Target, the rhodanese-like protein from Rubinisphaera: MQTINRQQARELIDNEPDLAVVEVLNQEEYADFHLPRAEHVPYGDQFDQQIEQKFSDKTRPMLVYCKNTECPASDKAASRLDELGYRSVFDYEAGKVDWKEAGLPVER

Starting nanobody, numbered sequentially along its chain: QVKLEESGGGLVQAGGSLRLSCAASGSTFRIYFIGWFRQAPGKEREFVADIIRIFDITYYADSVKGRFTIYRDNYKNTVYLQMNSLKPEDTAVYYCNAYKRDLNANYWGQGTQVTVSS

In silico complex, binder last:
């Protein structure tokens, strides 16, 4: 997996139509706001099963994120995706608060 | 379609080096990954290394990490495999492979023989 910044995350979302964008926080966080095109797969006991069911093509580029730099869930999720055989895993470390505070569009 | 032409194979003594080239031509726009597999006699084809279009991320098989380096020249549509510290167990036919994700299509070269003598 590769840790990426906001500019790289923007480039992926804007230029990679096949990109899977995954928020790994709980439902309440996802419903509050999320990145464009983001799907919700919470990190936890069911993550492996849910991610493989939802994203069976392991060549698909995957962007994962959580709330901010203090949230460990996205790094853990990205590491787990590598272990499951996903070939293009990107961890947006600064998370969705950084995205929103930069004035970038969010979805609800 | 995509045509892949390998070159740079040959005979080399153990500890030596070779550089393989894979020139891609045809419909090369948005090749998702391009890289190398190898097949020794009596063995299954195995992954060696590739480079992914997104940020030019590289991946290596554990057996070649630290000895092989993959890189590309986008102007020439050419991918290189620098093979250093070669061992007899690296002896194989090396195949270039390109994948276009939008077509779910794999393309293969004809292969180039690498023989490492002890």
């Amino acid at each position: 997996m590769q840790t990426i910044n906001r500019q790289q995350a923007r480039e992926l979302i804007d230029n990679e139509p096949d990109l899977a964008v995954v928020e790994v926080l709980n439902q309440e966080e996802y419903a509050d706001f999320h990145l464009p095109r983001a799907e919700h797969v919470p990190y936890g006991d069911q993550f492996d099963q849910q991610i493989e069911q939802k994203f069976s093509d392991k060549t698909r580029p995957m962007l994962v994120y959580c709330k901010n730099t203090e949230c460990p869930a996205s790094d853990k999720a990205a590491s787990r995706l590598d272990e499951l055989g996903y070939r293009s895993v990107f961890d947006y470390e600064a998370g969705k608060v950084d995205w929103k505070e930069a004035g970038l569009p969010v979805e609800r | 379609q995509v045509k892949l032409e390998e070159s740079g194979g040959g005979l080399v003594q153990a500890g030596g080096s070779l550089r393989l080239s894979c020139a891609a031509s045809g419909s090369t726009f948005r090749i998702y990954f391009i890289g190398w597999f190898r097949q020794a006699p009596g063995k299954e084809r195995e992954f060696v290394a590739d480079i992914i279009r997104i940020f030019d991320i590289t991946y290596y098989a554990d057996s070649v990490k630290g000895r092989f380096t993959i890189y590309r020249d986008n102007y020439k549509n050419t991918v290189y495999l620098q093979m250093n510290s070669l061992k007899p167990e690296d002896t194989a036919v090396y195949y270039c492979n390109a994948y276009k994700r939008d077509l779910n299509a794999n393309y293969w070269g004809q292969g180039t023989q690498v023989t490492v003598s002890s």

All structures and binding outcomes described here were predicted by computer, and none was measured at the bench.

Step 1 made p.Tyr32Glu in the binder's CDR1, which came out far ahead of the start in the prediction and was kept. The starting nanobody could not be placed reliably on the target, whereas this variant could. Glu32 itself held no consistent contact, so direct interactions did not explain the gain. Trading a bulky ring for a flexible carboxylate may have helped the loop settle.

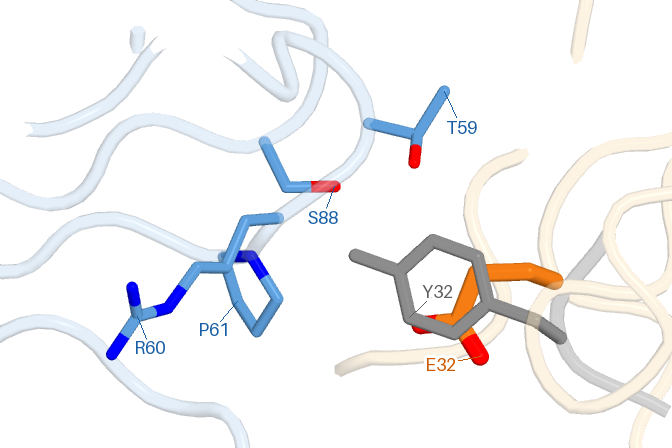
The p.Tyr32Glu edit, with the old side chain in gray, the new one in orange, and target Thr59, Arg60, Pro61 and Ser88 in blue. In every panel, a dashed line is a polar contact in that particular model; the description keeps to bonds found in a majority of the models.

Step 2, p.Phe33Arg + p.Asp56Asn in CDR1 and CDR2, came out behind the best design so far in the prediction and was dropped. Binder Phe33 had rested against target Thr59 and Arg87. Arg33 still reached Thr59 but brought its positive charge close to Arg87. Binder position 56 had no lasting contact in either form. Repulsion was a plausible cause, though the edits were not tested separately.

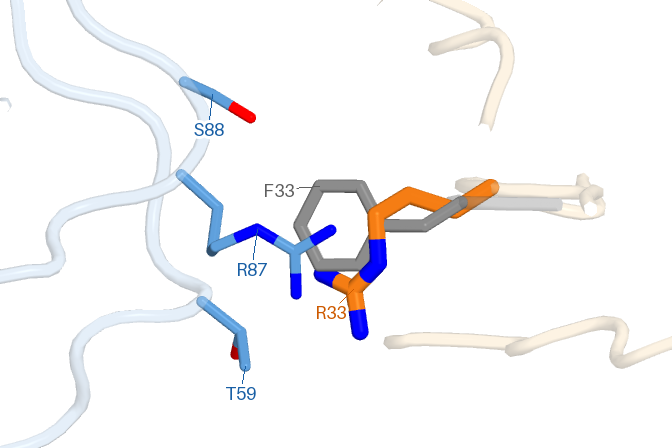
The p.Phe33Arg edit with target Thr59, Arg87 and Ser88.

In step 3, p.Tyr99Phe in CDR3 came out ahead in the prediction and was carried forward. Both rings lay against Thr59 in a target loop, so the contacts offered no clear reason. The edit removed only a hydroxyl, which may have been costly to shield from water without a hydrogen-bond partner.

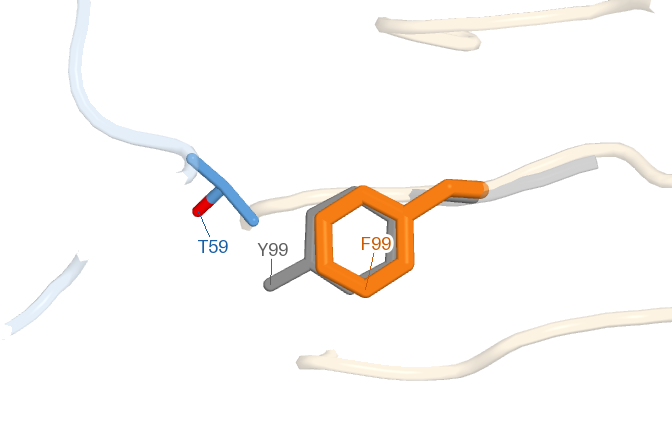
The p.Tyr99Phe edit with target Thr59.

Step 4 tried p.Ile52Val in CDR2, and the prediction put it about level with the best design so far, so Ile52 stayed. Isoleucine had sat against target Ser88, while valine, one carbon smaller, only grazed Arg87 and Ser88. That little extra packing apparently counted for little.

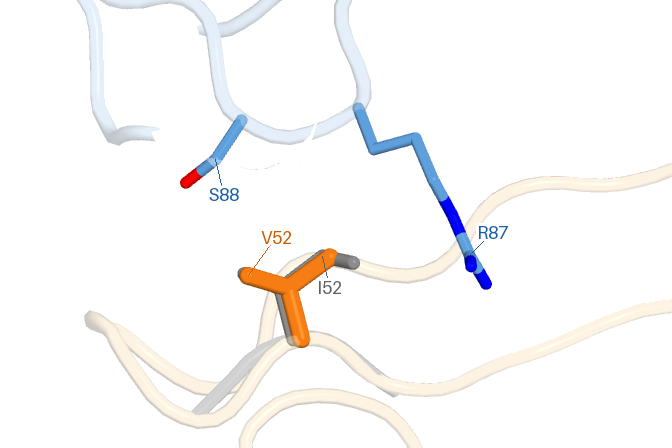
The p.Ile52Val edit with target Arg87 and Ser88.

With p.Ile57Ser, also in CDR2, step 5 came out ahead in the prediction and became the best design so far. Binder Ile57 had leaned on Gln2 in a target strand, and Ser57 formed a hydrogen bond to it instead. A small hydroxyl-bearing side chain probably suited this polar neighbor better than a branched hydrocarbon did.

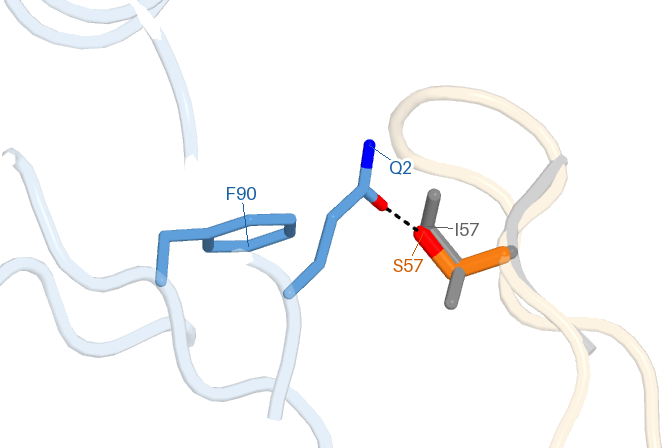
The p.Ile57Ser edit with target Gln2 and Phe90.

Step 6 restored two starting residues with p.Glu32Tyr + p.Ser57Ile and came out far behind in the prediction, so it was discarded. The arrangement in which binder Ser57 bonded to target Gln2 gave way to no dependable placement at all. Ile57 had been compatible with a defined complex in step 3, and this variant differed from that design only at position 32. That pointed to Tyr32 as the main problem, even though Glu32 had no regular partner on the target.

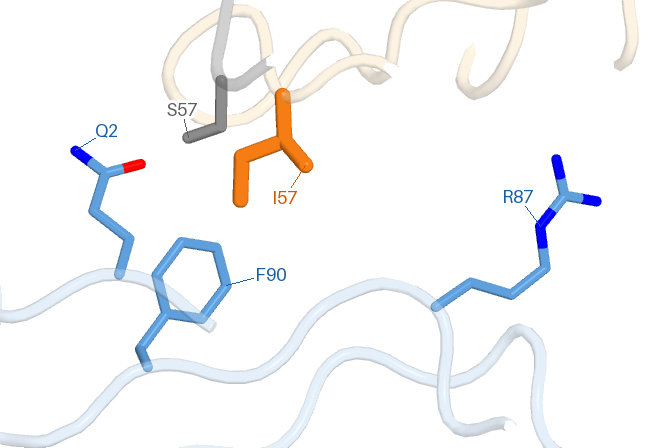
The p.Ser57Ile edit with target Gln2, Arg87 and Phe90.

Step 7 combined p.Arg53Thr + p.Tyr59Phe in CDR2, fell far behind in the prediction and was not kept. Binder Arg53 had formed a salt bridge with target Glu16, and binder Tyr59 had lain against target Met1 while hydrogen-bonding to its backbone. With the charge and the phenolic hydroxyl both removed, the model found no trustworthy position for the nanobody. Either loss, or both, could have been responsible.

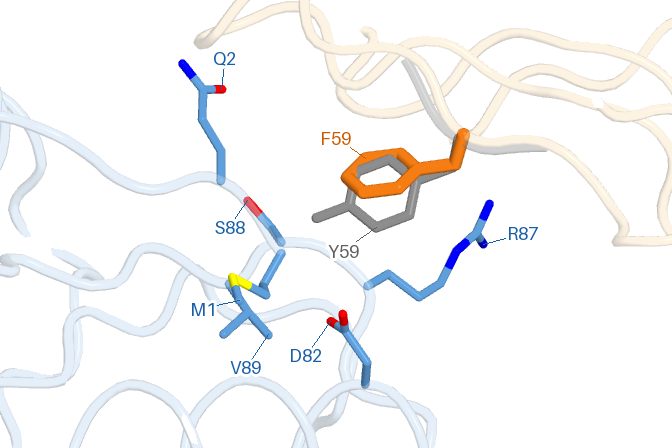
The p.Tyr59Phe edit, with the variant laid onto the earlier design's pose, and target Met1, Gln2, Asp82, Arg87, Ser88 and Val89.

In step 8, p.Ser57Thr came out roughly even in the prediction, and serine was retained. Threonine preserved the hydrogen bond to target Gln2 and added some packing against it. The site seemed to have room for an extra methyl group without rewarding it.

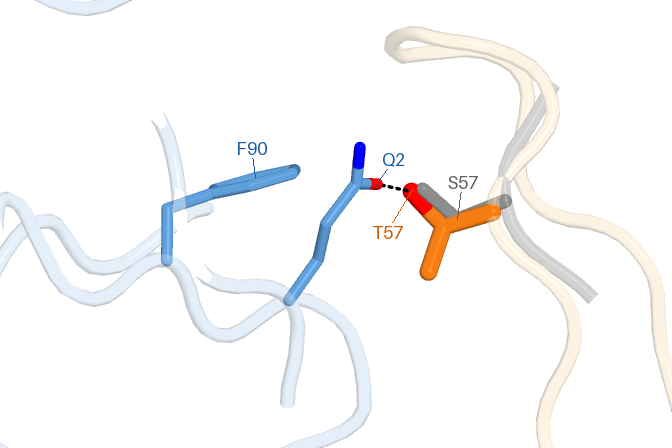
The p.Ser57Thr edit with target Gln2 and Phe90.

Step 9, p.Ser57Trp, came out far behind in the prediction and was set aside. The indole spread across target Gln2, Ile4, Gln8, Leu12 and Phe90, but the hydrogen bond to Gln2 disappeared, and binder Phe55 lost its contact with target Ile4. Tryptophan probably competed with Phe55 for the same hydrophobic patch, so touching more of the target came at a neighbor's expense.

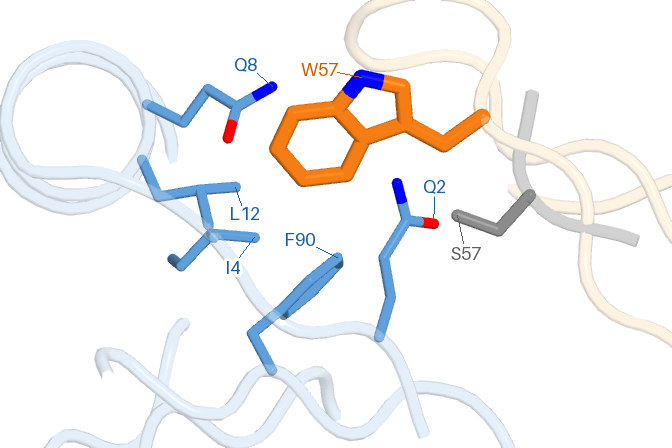
The p.Ser57Trp edit with target Gln2, Ile4, Gln8, Leu12 and Phe90.

Step 10 made p.Ile54Asn in CDR2, which the prediction placed behind the best design so far. Binder Ile54 had nestled among target Leu12, Glu16, Pro61 and Phe90, whereas asparagine reached only Leu12 and Phe90. A polar amide was likely a poor match for this largely nonpolar surface, where helix, loop and strand residues met. Isoleucine stayed.

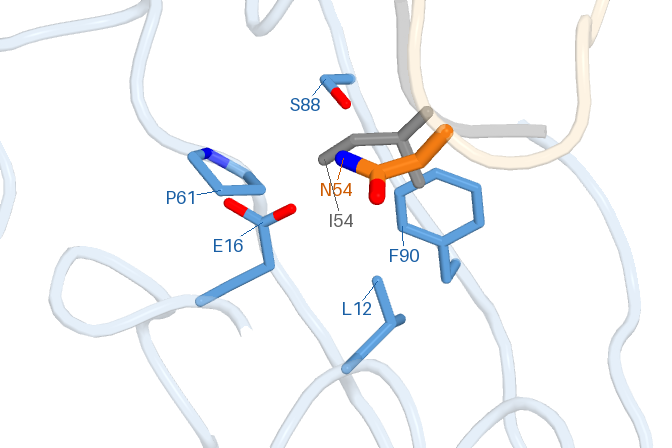
The p.Ile54Asn edit with target Leu12, Glu16, Pro61, Ser88 and Phe90.

In step 11, the CDR3 edit p.Arg101His came out far behind in the prediction and was rejected. Binder Arg101 had made salt bridges with target Asp18 and Asp57, hydrogen-bonded to the side chain and backbone of Thr59, and pressed against Asp18, Thr59 and Arg60. Histidine, shorter and mostly neutral, merely brushed Asp18. Arginine's reach and charge seemed to be worth far more than any repulsion from nearby target Arg60.

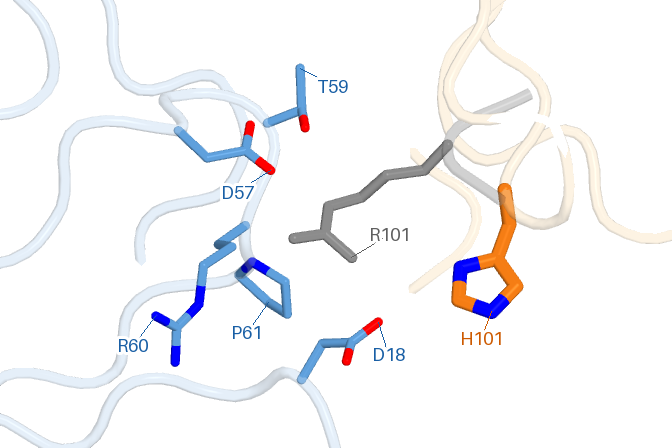
The p.Arg101His edit with target Asp18, Asp57, Thr59, Arg60 and Pro61.

Step 12 tried p.Arg101Tyr at the same position and also finished far behind in the prediction, leaving arginine in place. This time no credible complex emerged, so there were no new contacts to inspect. Tyrosine offered length and a hydroxyl but no positive charge for the target's aspartates, consistent with the reading of the histidine result.

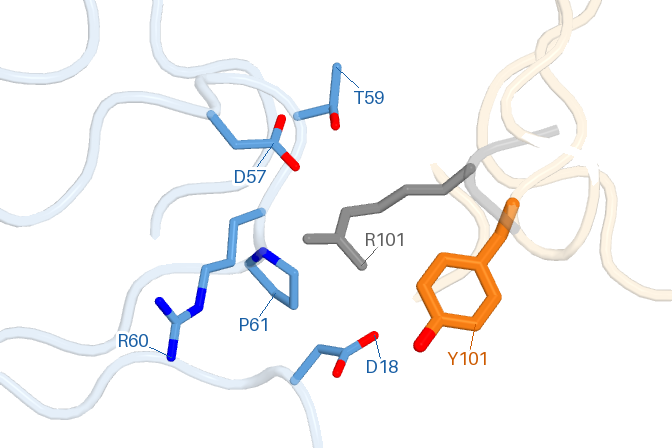
The p.Arg101Tyr edit, with the variant laid onto the earlier design's pose, and target Asp18, Asp57, Thr59, Arg60 and Pro61.

Step 13 paired p.Ile52Ser + p.Ser57Ile in CDR2 and came out behind in the prediction, so neither was kept. Binder Ile52 had contacted target Ser88 and Phe90 in the best design so far, while Ser52 scarcely reached Ser88. Ile57 exchanged the hydrogen bond to target Gln2 for packing against Gln2 and Phe90, and binder Arg101 lost its bond to the target Thr59 backbone. Undoing step 5 might alone have accounted for the result, leaving the effect of Ser52 uncertain.

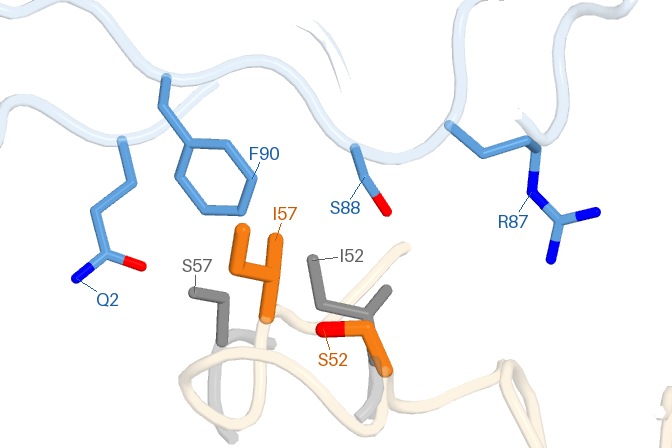
The p.Ile52Ser + p.Ser57Ile edits with target Gln2, Arg87, Ser88 and Phe90.

Step 14 paired p.Phe29Asp + p.Ile52Phe in CDR1 and CDR2 and came out ahead in the prediction, so both were kept. Binder position 29 had no stable contact before or after. Where Ile52 had met target Ser88 and Phe90, Phe52 lay across Thr59, Arg87 and Ser88. Binder Phe47 and Asp50 also came to rest against target Arg87, and binder Ser57 traded its bond to Gln2 for contact with Phe90. In CDR3, Phe99 let go of target Thr59, and Arg101 lost its salt bridge to Asp18. The larger ring may have drawn the interface toward Arg87, but an indirect contribution from Asp29 could not be excluded.

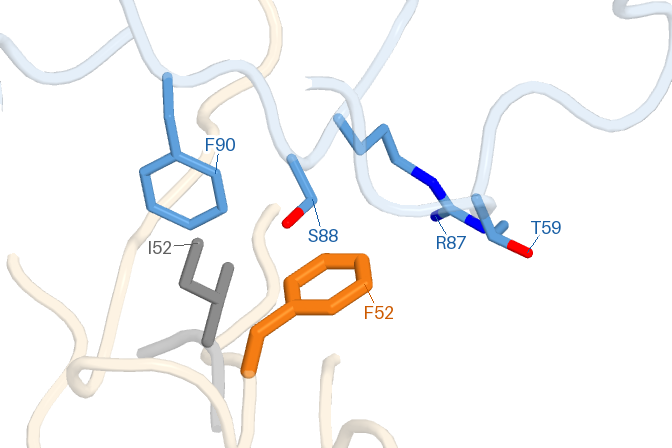
The p.Ile52Phe edit with target Thr59, Arg87, Ser88 and Phe90.

In step 15, p.Phe33His + p.Tyr59Lys in CDR1 and CDR2 landed far behind in the prediction and was dropped. Binder Tyr59 by then lay along target Asp82, Gly85, Tyr86 and Arg87, hydrogen-bonding to the Asp82 backbone. Lys59 touched Arg87 and bonded to its backbone, but set like charges side by side. His33 replaced Phe33's packing against target Thr59 with a hydrogen bond to Arg87. The Ser57, Phe99 and Arg101 interactions lost in step 14 returned, while binder Phe47 and Asp50 stopped packing against Arg87 and Phe52 left Thr59. Disruption around Arg87 seemed the likely cause, though neither edit could be blamed alone.

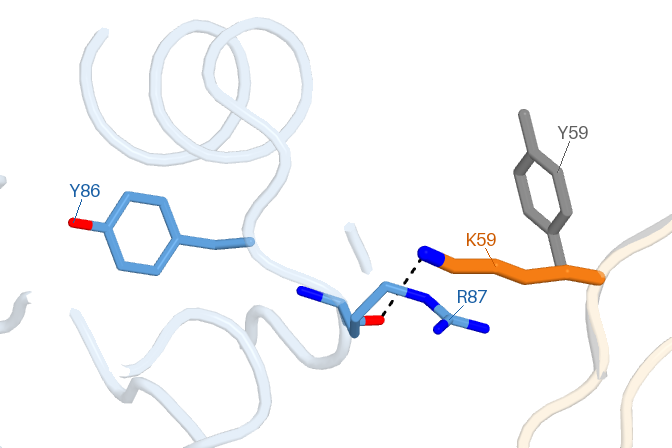
The p.Tyr59Lys edit, with the old binder laid onto the new pose, and target Tyr86 and Arg87.

Step 16, p.Ile54Leu in CDR2, came out far behind in the prediction and was not adopted. Leucine touched target Leu12, Glu16, Pro61 and Phe90 just as isoleucine had, so its own contacts did not explain the drop. Elsewhere, binder Arg101 regained its salt bridge to Asp18, but binder Asp50 and Tyr59 lost packing against target Arg87 and Tyr86, respectively. Moving the side chain's branch point may have tilted the loop. Asparagine had also lacked isoleucine's beta branch, although it cost less.

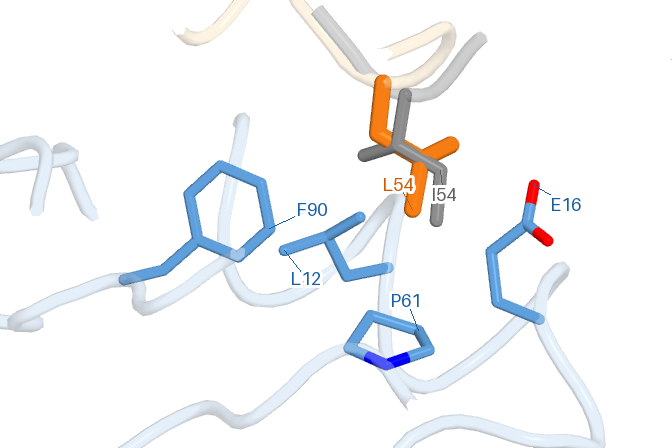
The p.Ile54Leu edit with target Leu12, Glu16, Pro61 and Phe90.

The best design overall came from step 14. It carried p.Phe29Asp + p.Tyr32Glu + p.Ile52Phe + p.Ile57Ser + p.Tyr99Phe and came out far ahead of the start in the prediction, with a confidently modelled interface.

Final sequence: QVKLEESGGGLVQAGGSLRLSCAASGSTDRIEFIGWFRQAPGKEREFVADIFRIFDSTYYADSVKGRFTIYRDNYKNTVYLQMNSLKPEDTAVYYCNAFKRDLNANYWGQGTQVTVSS

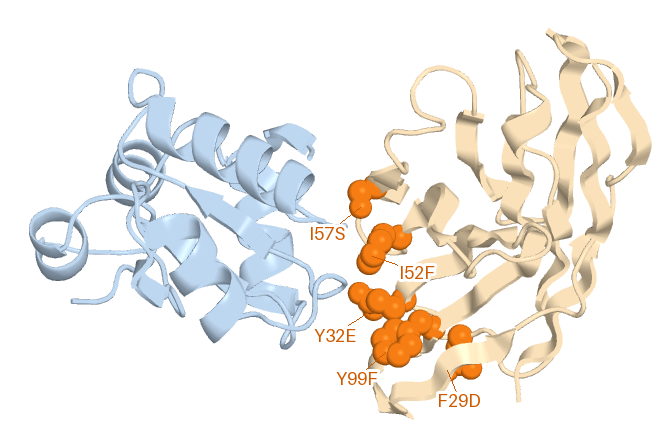
The whole final complex, with the target in pale blue, the binder in pale orange, and side chains that differ from the start as orange spheres.

Against this target, the predictions favored an interface carried mainly by the binder's CDR2. Its hydrophobic Ile54 and Phe55 covered the target patch around Ile4, Leu12, Pro61 and Phe90, with isoleucine preferred even over leucine at 54, while binder Arg53 paired with target Glu16. Position 57 did best with a small hydroxyl residue, serine or threonine.

Around target Arg87, the favored design placed aromatic rings at binder positions 52 and 59 and framework position 47, with Asp50 supplying a salt bridge and Phe33 resting on nearby target Thr59. In CDR3, the predictions strongly preferred arginine at 101, reaching target Asp18, Asp57 and Thr59. They also favored glutamate over tyrosine at binder position 32 and phenylalanine over tyrosine at 99, although neither held a steady contact in the final model.

The predictions argued against a bulky residue at binder position 57, a polar or differently branched one at 54, and a ring in place of Arg101. On the weaker evidence of paired edits, they also disfavored positive charges at binder positions 33 or 59, next to target Arg87, and removing the Arg53 charge together with the Tyr59 hydroxyl.